# A nanobody against a DUF982 protein, swap by swap

A phenylalanine projects from a helix of the DUF982 domain-containing protein of Hyphomicrobiales, offering its ring to a binder amid methionines and acidic side chains. This case follows a nanobody modelled against that surface. All structures were computed rather than measured, and each change in binding reflects how a structure prediction model scored the mutant's interface.

Target sequence: MRDSWETPVKVMFNGDTRDSASTMDAADCVFSCCPEESGPVYDTAMRCFAEVFDERQSPTKARDAFVELIESSPSIEIVATR

Starting nanobody: QVQLVESGGGLVQAGGSLRLSCAASGFTSSPTIIHWYRQAPGKEREWVAAIMIGYPIAHYADSVKGRFTISRDNAKNTVYLQMNSLKPEDTAVYYCNVVTQDRSGYVSNYWGQGTQVTVSA

Predicted complex (target, then binder):
Amino acid sequence: MRDSWETPVKVMFNGDTRDSASTMDAADCVFSCCPEESGPVYDTAMRCFAEVFDERQSPTKARDAFVELIESSPSIEIVATR
Amino acid sequence: QVQLVESGGGLVQAGGSLRLSCAASGFTSSPTIIHWYRQAPGKEREWVAAIMIGYPIAHYADSVKGRFTISRDNAKNTVYLQMNSLKPEDTAVYYCNVVTQDRSGYVSNYWGQGTQVTVSA
Repeated sequence: MRDSWETPVKVMFNGDTRDSASTMDAADCVFSCCPEESGPVYDTAMRCFAEVFDERQSPTKARDAFVELIESSPSIEIVATR
Repeated sequence: QVQLVESGGGLVQAGGSLRLSCAASGFTSSPTIIHWYRQAPGKEREWVAAIMIGYPIAHYADSVKGRFTISRDNAKNTVYLQMNSLKPEDTAVYYCNVVTQDRSGYVSNYWGQGTQVTVSA
């Protein structure tokens, strides 16, 4: 399946910035930046990513879930909108 | 010739433990994310746990957090799911799933055959 977003999400964690332009990029960010985060928003995002990879959900939904997760996390920032 | 071989399922009493294994071979692209899923009779398949190659931290569904542990043995290309404090509601077929990405960004996923876990009251 093709796994790309038309509009990337730029995030910052511990002074490092990265562009997330796909569900795989978002997963990589979460696994590298969010080692102890939990809760409903987090579970929803992880479940959404898994559903996209299982071809039961669109990559756009994964982008929305990732943005919501980052907006709710005190450890990570969306750089482009700040 | 991608092969995922699951093992370790069985019948166990509530409160017991099981360890599932998923041995992976035959990949031409590097595995990127490894998931465990489960499906109970009459229910949709649900995500249980995930680990990404290169990162030590795993993630879990809320229903299993604190009871299940996913781990990986790099030397054996094998992923494990340690299941403790098992409950009857954990009864399901457990599936190993591997997600890979090629250089063009195309994502593929692969499934094992599943292994039955039955937890009696």

Residues are numbered sequentially along each chain, without an antibody numbering scheme. In the starting model, the binder's CDR2 surrounded that phenylalanine, target F31, while CDR1 met target M24 and CDR3 reached the target's N-terminus. Each mutant was made from, and compared with, the best design so far, called the reference.

## 1. T32N + M52L + I57G

Binder T32 lay against target M24, binder M52 against target D28 and F31, and binder I57 against target P35. Swapping all three decreased predicted affinity. N32 and L52 kept the same partners, but G57 only grazed target F31 and E36. Lost packing may have contributed, although no swap was isolated.

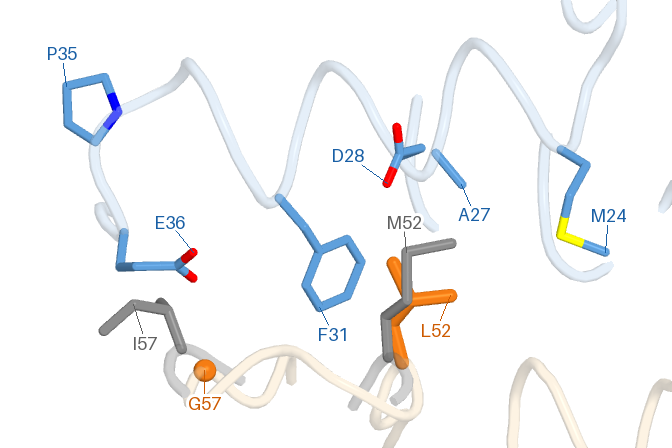
M52L and I57G near target D28, F31 and P35, with old side chains gray, new ones orange and target residues blue. Only one of the repeated predictions is pictured each time, with dashes for its possible hydrogen bonds; the discussion ignores those that don't recur across predictions.

## 2. A50M + H59L

Binder A50 scarcely reached target F31, while binder H59 touched target F31, Y42 and M46 and hydrogen-bonded to Y42. The mutant was superior by the score and became the reference.

M50 now packed against target F31 and M46, and L59 against F31, P35 and M46. Elsewhere, binder H35 gained contact with target F53. The pair probably covered the hydrophobic patch well enough to outweigh the lost hydrogen bond.

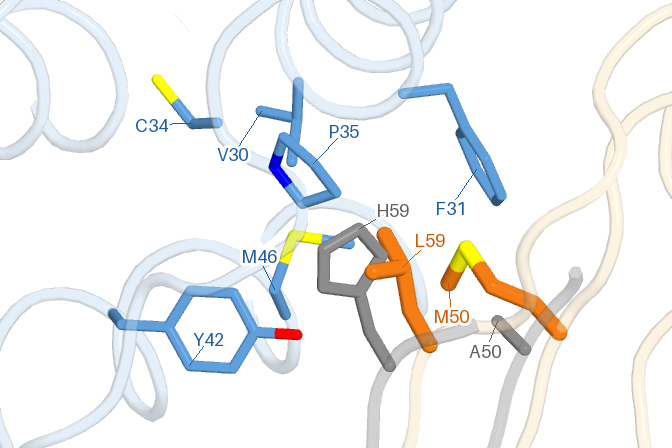
A50M and H59L beside target F31, P35, Y42 and M46.

## 3. L59Y + Y106F

Binder L59 sat on the patch around target F31, and binder Y106 rested on target M1, hydrogen-bonding to its backbone. Predicted affinity was essentially unchanged, so the reference stayed. Y59 kept target F31 and M46 but lost P35, and F106 kept only its packing. Gains elsewhere, including a salt bridge from binder K65 to target D43, may have compensated.

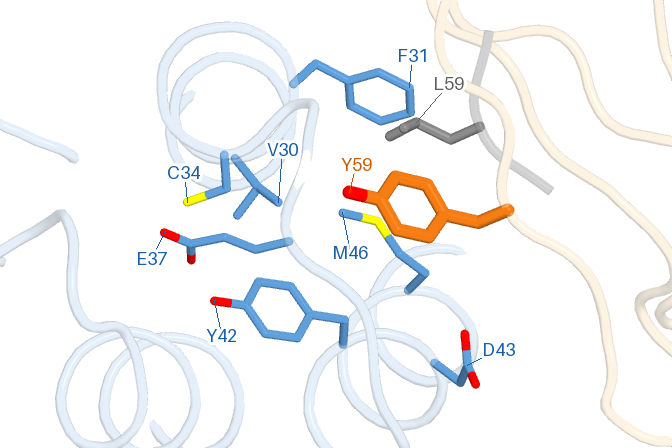
L59Y among target F31, Y42 and M46.

## 4. I33V + I51L

Binder I33 spanned target M24 and F53, whereas binder I51 only brushed target F31. These conservative swaps sharply decreased predicted affinity, and the nanobody could no longer be placed with confidence. Valine may have been too short for the hydrophobic contact, or leucine may have disturbed CDR2.

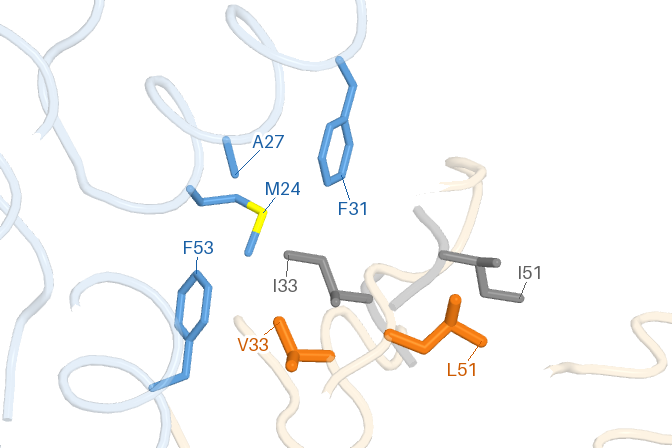
I33V and I51L with target M24, F31 and F53.

## 5. M52L + Y106G

Binder M52 covered target A27, D28 and F31, and binder Y106 held target M1. By the score, this mutant was far inferior. No reliable complex emerged to explain why. Glycine removes the ring and can loosen a loop, but its effect could not be separated from that of M52L.

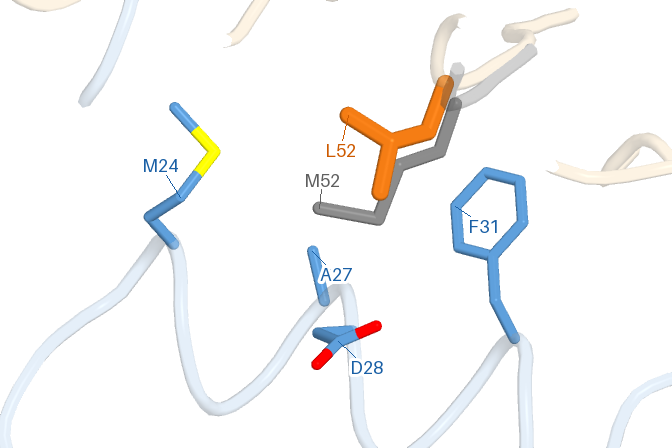
M52L facing target A27, D28 and F31.

## 6. I57L

Binder I57, in contact with target F31 and P35, was exchanged for its isomer. The score hardly moved, and the swap was not kept. L57 retained target F31 alone, while binder L59 picked up target Y42, suggesting an even trade of packing.

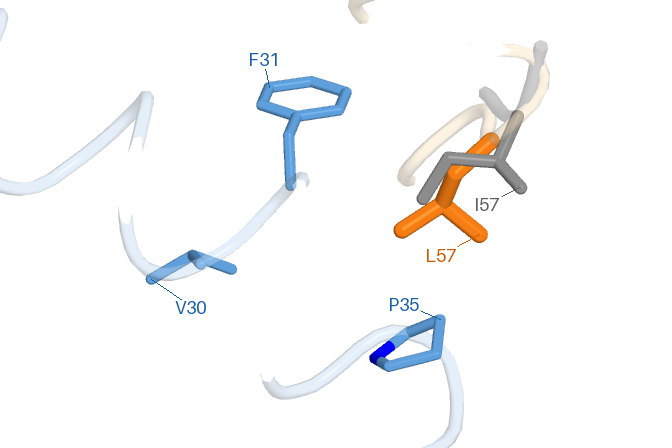
I57L near target V30, F31 and P35.

## 7. T32I + V107L

Binder T32 touched target M24, and binder V107 lay against target M1 and D3, with a backbone-to-backbone hydrogen bond to M1. Enlarging both brought a large decrease in predicted affinity and left the binding position uncertain. Either site might have been intolerant of extra bulk.

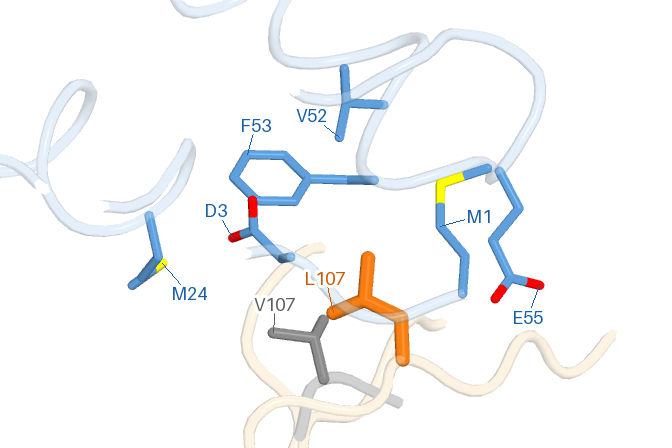
V107L amid target M1, D3 and F53.

## 8. I33V + Y55H + N109Y

Binder I33 packed against target M24 and F53. Binder Y55 hydrogen-bonded to target D28 and also touched F31 and S32, while binder N109 hydrogen-bonded to target E55 and the F53 backbone. The mutant proved far inferior by the score, with no dependable pose. I33V had now appeared in two large losses, which made it a suspect without isolating it.

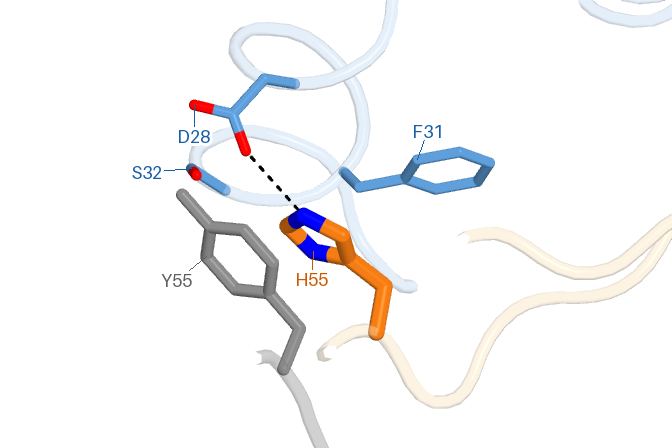
Y55H beside target D28, F31 and S32.

## 9. T32I

This time binder T32, the neighbor of target M24, was swapped alone. Predicted affinity decreased steeply, and the model found no convincing placement. T32I was therefore enough to account for mutant 7, leaving V107L unjudged. Since asparagine had preserved the contact in mutant 1, the position may prefer a small polar side chain.

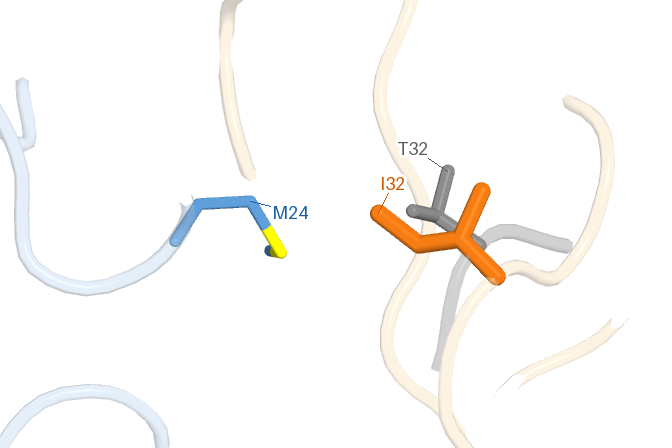
T32I next to target M24.

## 10. Y106F

Binder Y106, which touched target M1 and hydrogen-bonded to its backbone, had its hydroxyl removed. The result was inferior by the score. F106 still lay against M1, but without the bond. That loss plausibly mattered here, although the same swap carried no net cost alongside L59Y, so its importance seemed to depend on context.

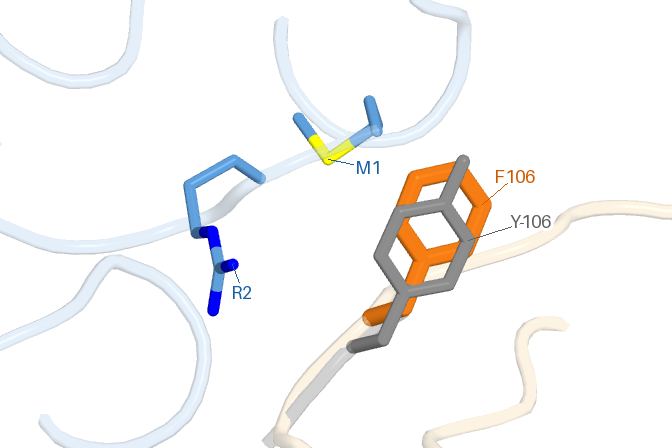
Y106F beside target M1 and R2.

## 11. I57T + A58G + N109K

Binder I57 contacted target F31 and P35, binder A58 skimmed F31, and binder N109 hydrogen-bonded to target E55 and the F53 backbone. Predicted affinity increased, and all three swaps entered the reference.

K109 formed a salt bridge with target E55 and a hydrogen bond to the D54 backbone. T57 kept target P35, G58 made only glancing contact, and binder M50 and L59 lost target M46. Placing a cation at this acidic edge is an appealing explanation, but the gain belonged to the three swaps together.

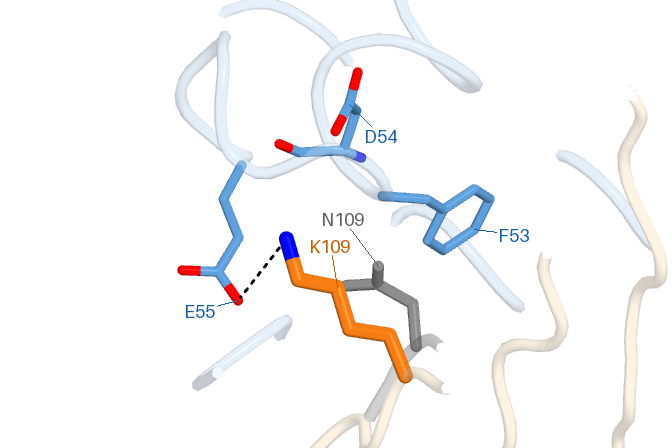
N109K facing target F53, D54 and E55.

## 12. I51V

Binder I51, in marginal contact with target F31, was shortened by one carbon. The mutant scored about level with the reference and was set aside. V51 was just as peripheral, consistent with a side chain that contributes little directly to the interface.

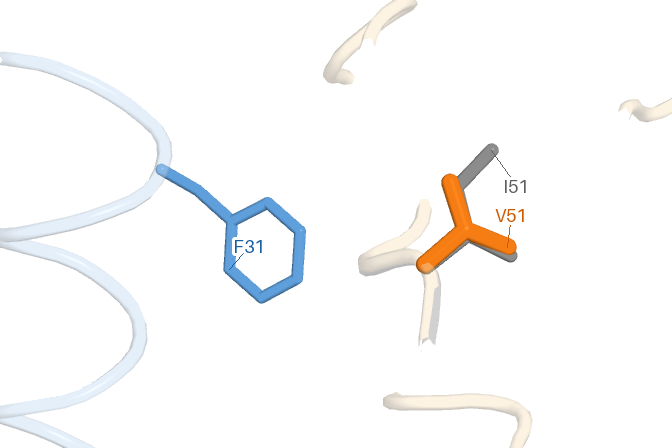
I51V with target F31.

## 13. G58D

Binder G58 lay at the fringe of target F31 and P35. With aspartate there, predicted affinity decreased greatly, and no trustworthy pose remained. Alanine and glycine had both been accommodated, so the loop may need a small residue here. A negative charge near an acidic target could have added to the cost.

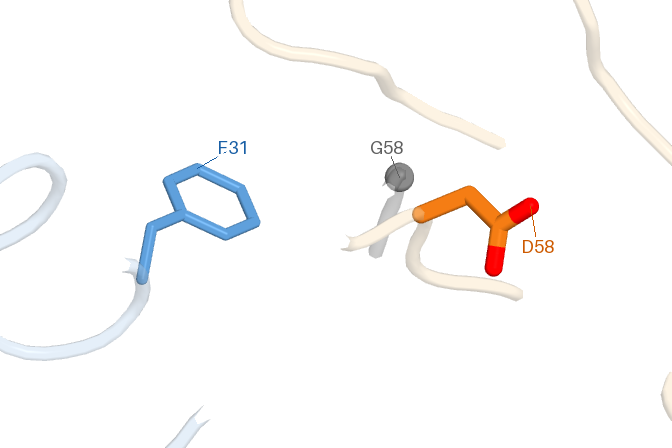
G58D near target F31.

## 14. M52W + L59H + T100S

Binder M52 met target D28 and F31, binder L59 met target V30, F31 and P35, and binder T100 had no consistent partner. The combination was far inferior by the score and gave no confident complex. Tryptophan may have crowded target F31 while histidine made its cover more polar, but there were no contacts to confirm either idea.

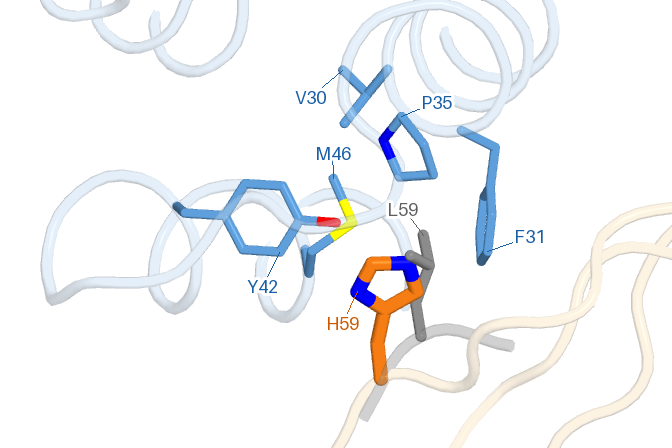
L59H among target V30, F31, P35 and Y42.

## 15. M50A + M52L + K109N

Binder M50 packed against target F31 and A50, binder M52 against target D28 and F31, and binder K109 paired with target E55. A large decrease in predicted affinity followed the swaps.

The new alanine hardly reached F31, and N109 hydrogen-bonded to the target F53 backbone with no salt bridge. L52 kept its partners. Lost packing and charge pairing probably both counted, including a vanished bridge from binder E44 to target R56.

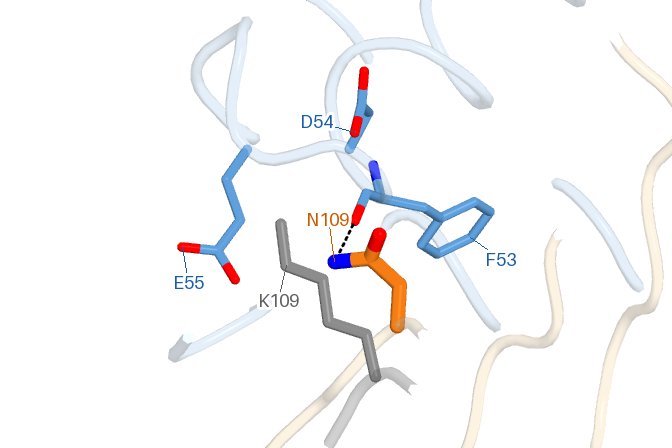
K109N beside target F53, D54 and E55.

## 16. T57S + Y106D

Binder T57 rested on target P35, and binder Y106 still held target M1. Predicted affinity stayed about the same, and the reference was retained. Both new residues made only faint contact, S57 with target F31 and P35, and D106 with target M1 and R2. The contacts did not explain why this was tolerated when Y106F alone was not.

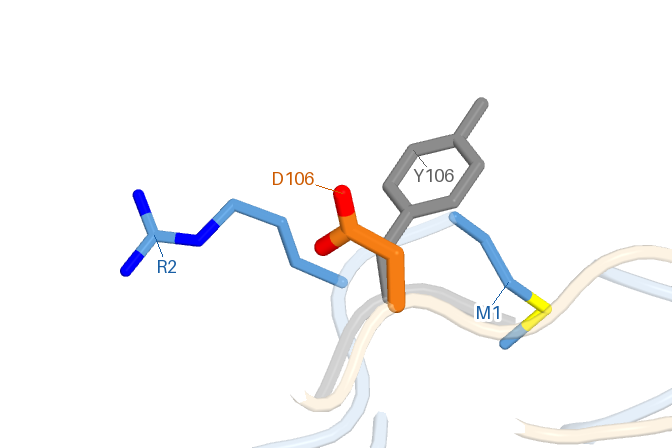
Y106D near target M1 and R2.

## 17. P31R

Binder P31, in CDR1, leaned on target M24. The arginine mutant was superior by the score and became the reference. R31 kept that contact, packed against target D25, and formed salt bridges with target D25 and D28. The gain belonged to this swap alone, most likely because a long cationic side chain could reach acids one helical turn apart.

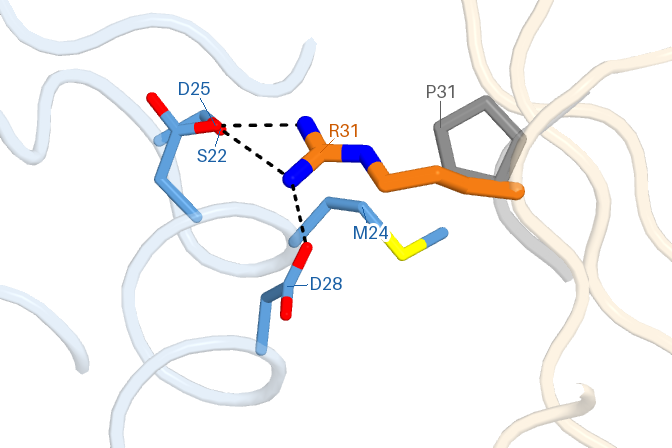
P31R facing target M24, D25 and D28.

## 18. R31P + M50A

Binder R31 bridged target D25 and D28, and binder M50 lay against target F31 and A50. Restoring the starting residues decreased predicted affinity. The proline had no steady partner, the alanine only grazed target F31, and binder H35 lost target F53, as in mutant 15. The missing salt bridges probably contributed, while the methionine's share remained unresolved.

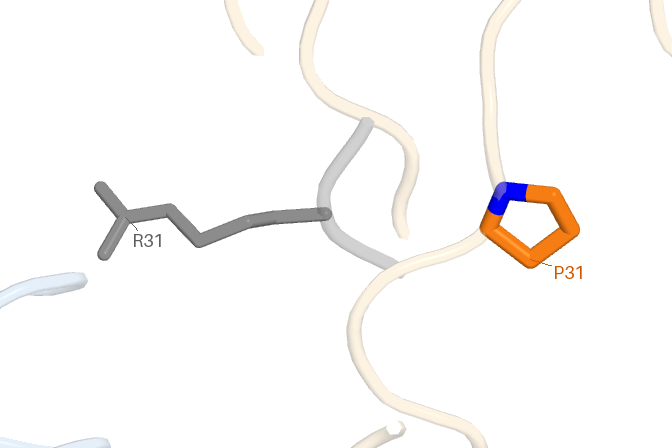
R31P, with the old binder laid onto the new pose and no target residue close enough to draw.

## 19. I33L + Y55S + G58R

Binder I33 touched target M24 and F53, binder Y55 engaged target D28, F31 and S32, and binder G58 brushed target F31 and P35. The score placed this mutant as far inferior.

L33 kept its partners and added target F31, but S55 lost the hydrogen bond to D28 and most of the packing. R58 found no stable contact. Removing the tyrosine ring is a plausible cause, as is adding bulk at position 58.

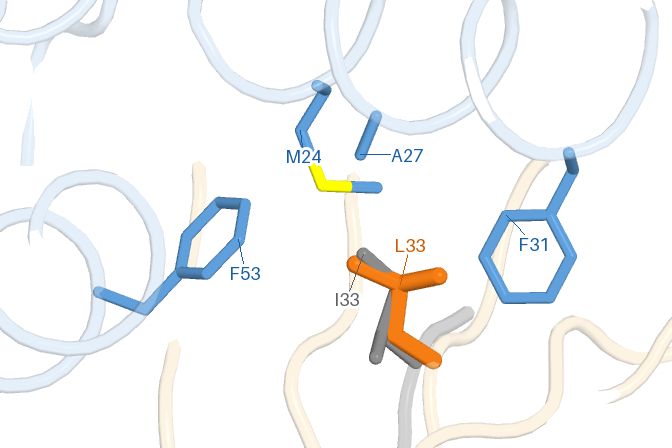
I33L among target M24, A27, F31 and F53.

## What this target wants

The best design was mutant 17, carrying P31R + A50M + I57T + A58G + H59L + N109K. It was far superior to the start by the score, and its interface was predicted with confidence.

Final nanobody: QVQLVESGGGLVQAGGSLRLSCAASGFTSSRTIIHWYRQAPGKEREWVAMIMIGYPTGLYADSVKGRFTISRDNAKNTVYLQMNSLKPEDTAVYYCNVVTQDRSGYVSKYWGQGTQVTVSA

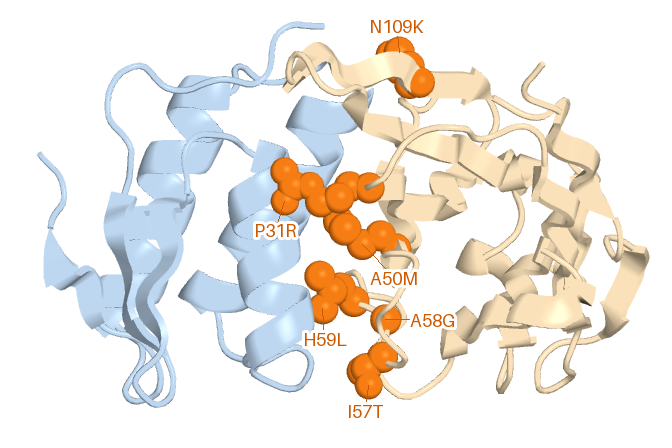
The final complex, with the target pale blue, the binder pale orange and side chains that differ from the start as orange spheres.

The predictions favor a hydrophobic cover over target F31, supplied by binder M50, M52, Y55 and L59, with Y55 also hydrogen-bonding to target D28. Binder I33 extends this surface toward target M24 and F53. Support for these residues came from contacts and combined swaps, so their individual shares are uncertain. Framework Y37, W47 and W111 also touched the target but were never varied.

Around that center, the predictions favor long positive side chains that reach particular acids: binder R31 for target D25 and D28, and, less directly tested, binder K109 for target D54 and E55.

They also favor keeping binder position 32 small and polar and position 58 small, since T32I and G58D each caused a large predicted loss alone. Every mutant that altered binder I33, M52 or Y55 was inferior by the score, always in company with other swaps. Binder positions 57 and 106 allowed more latitude, though neither accepted every change.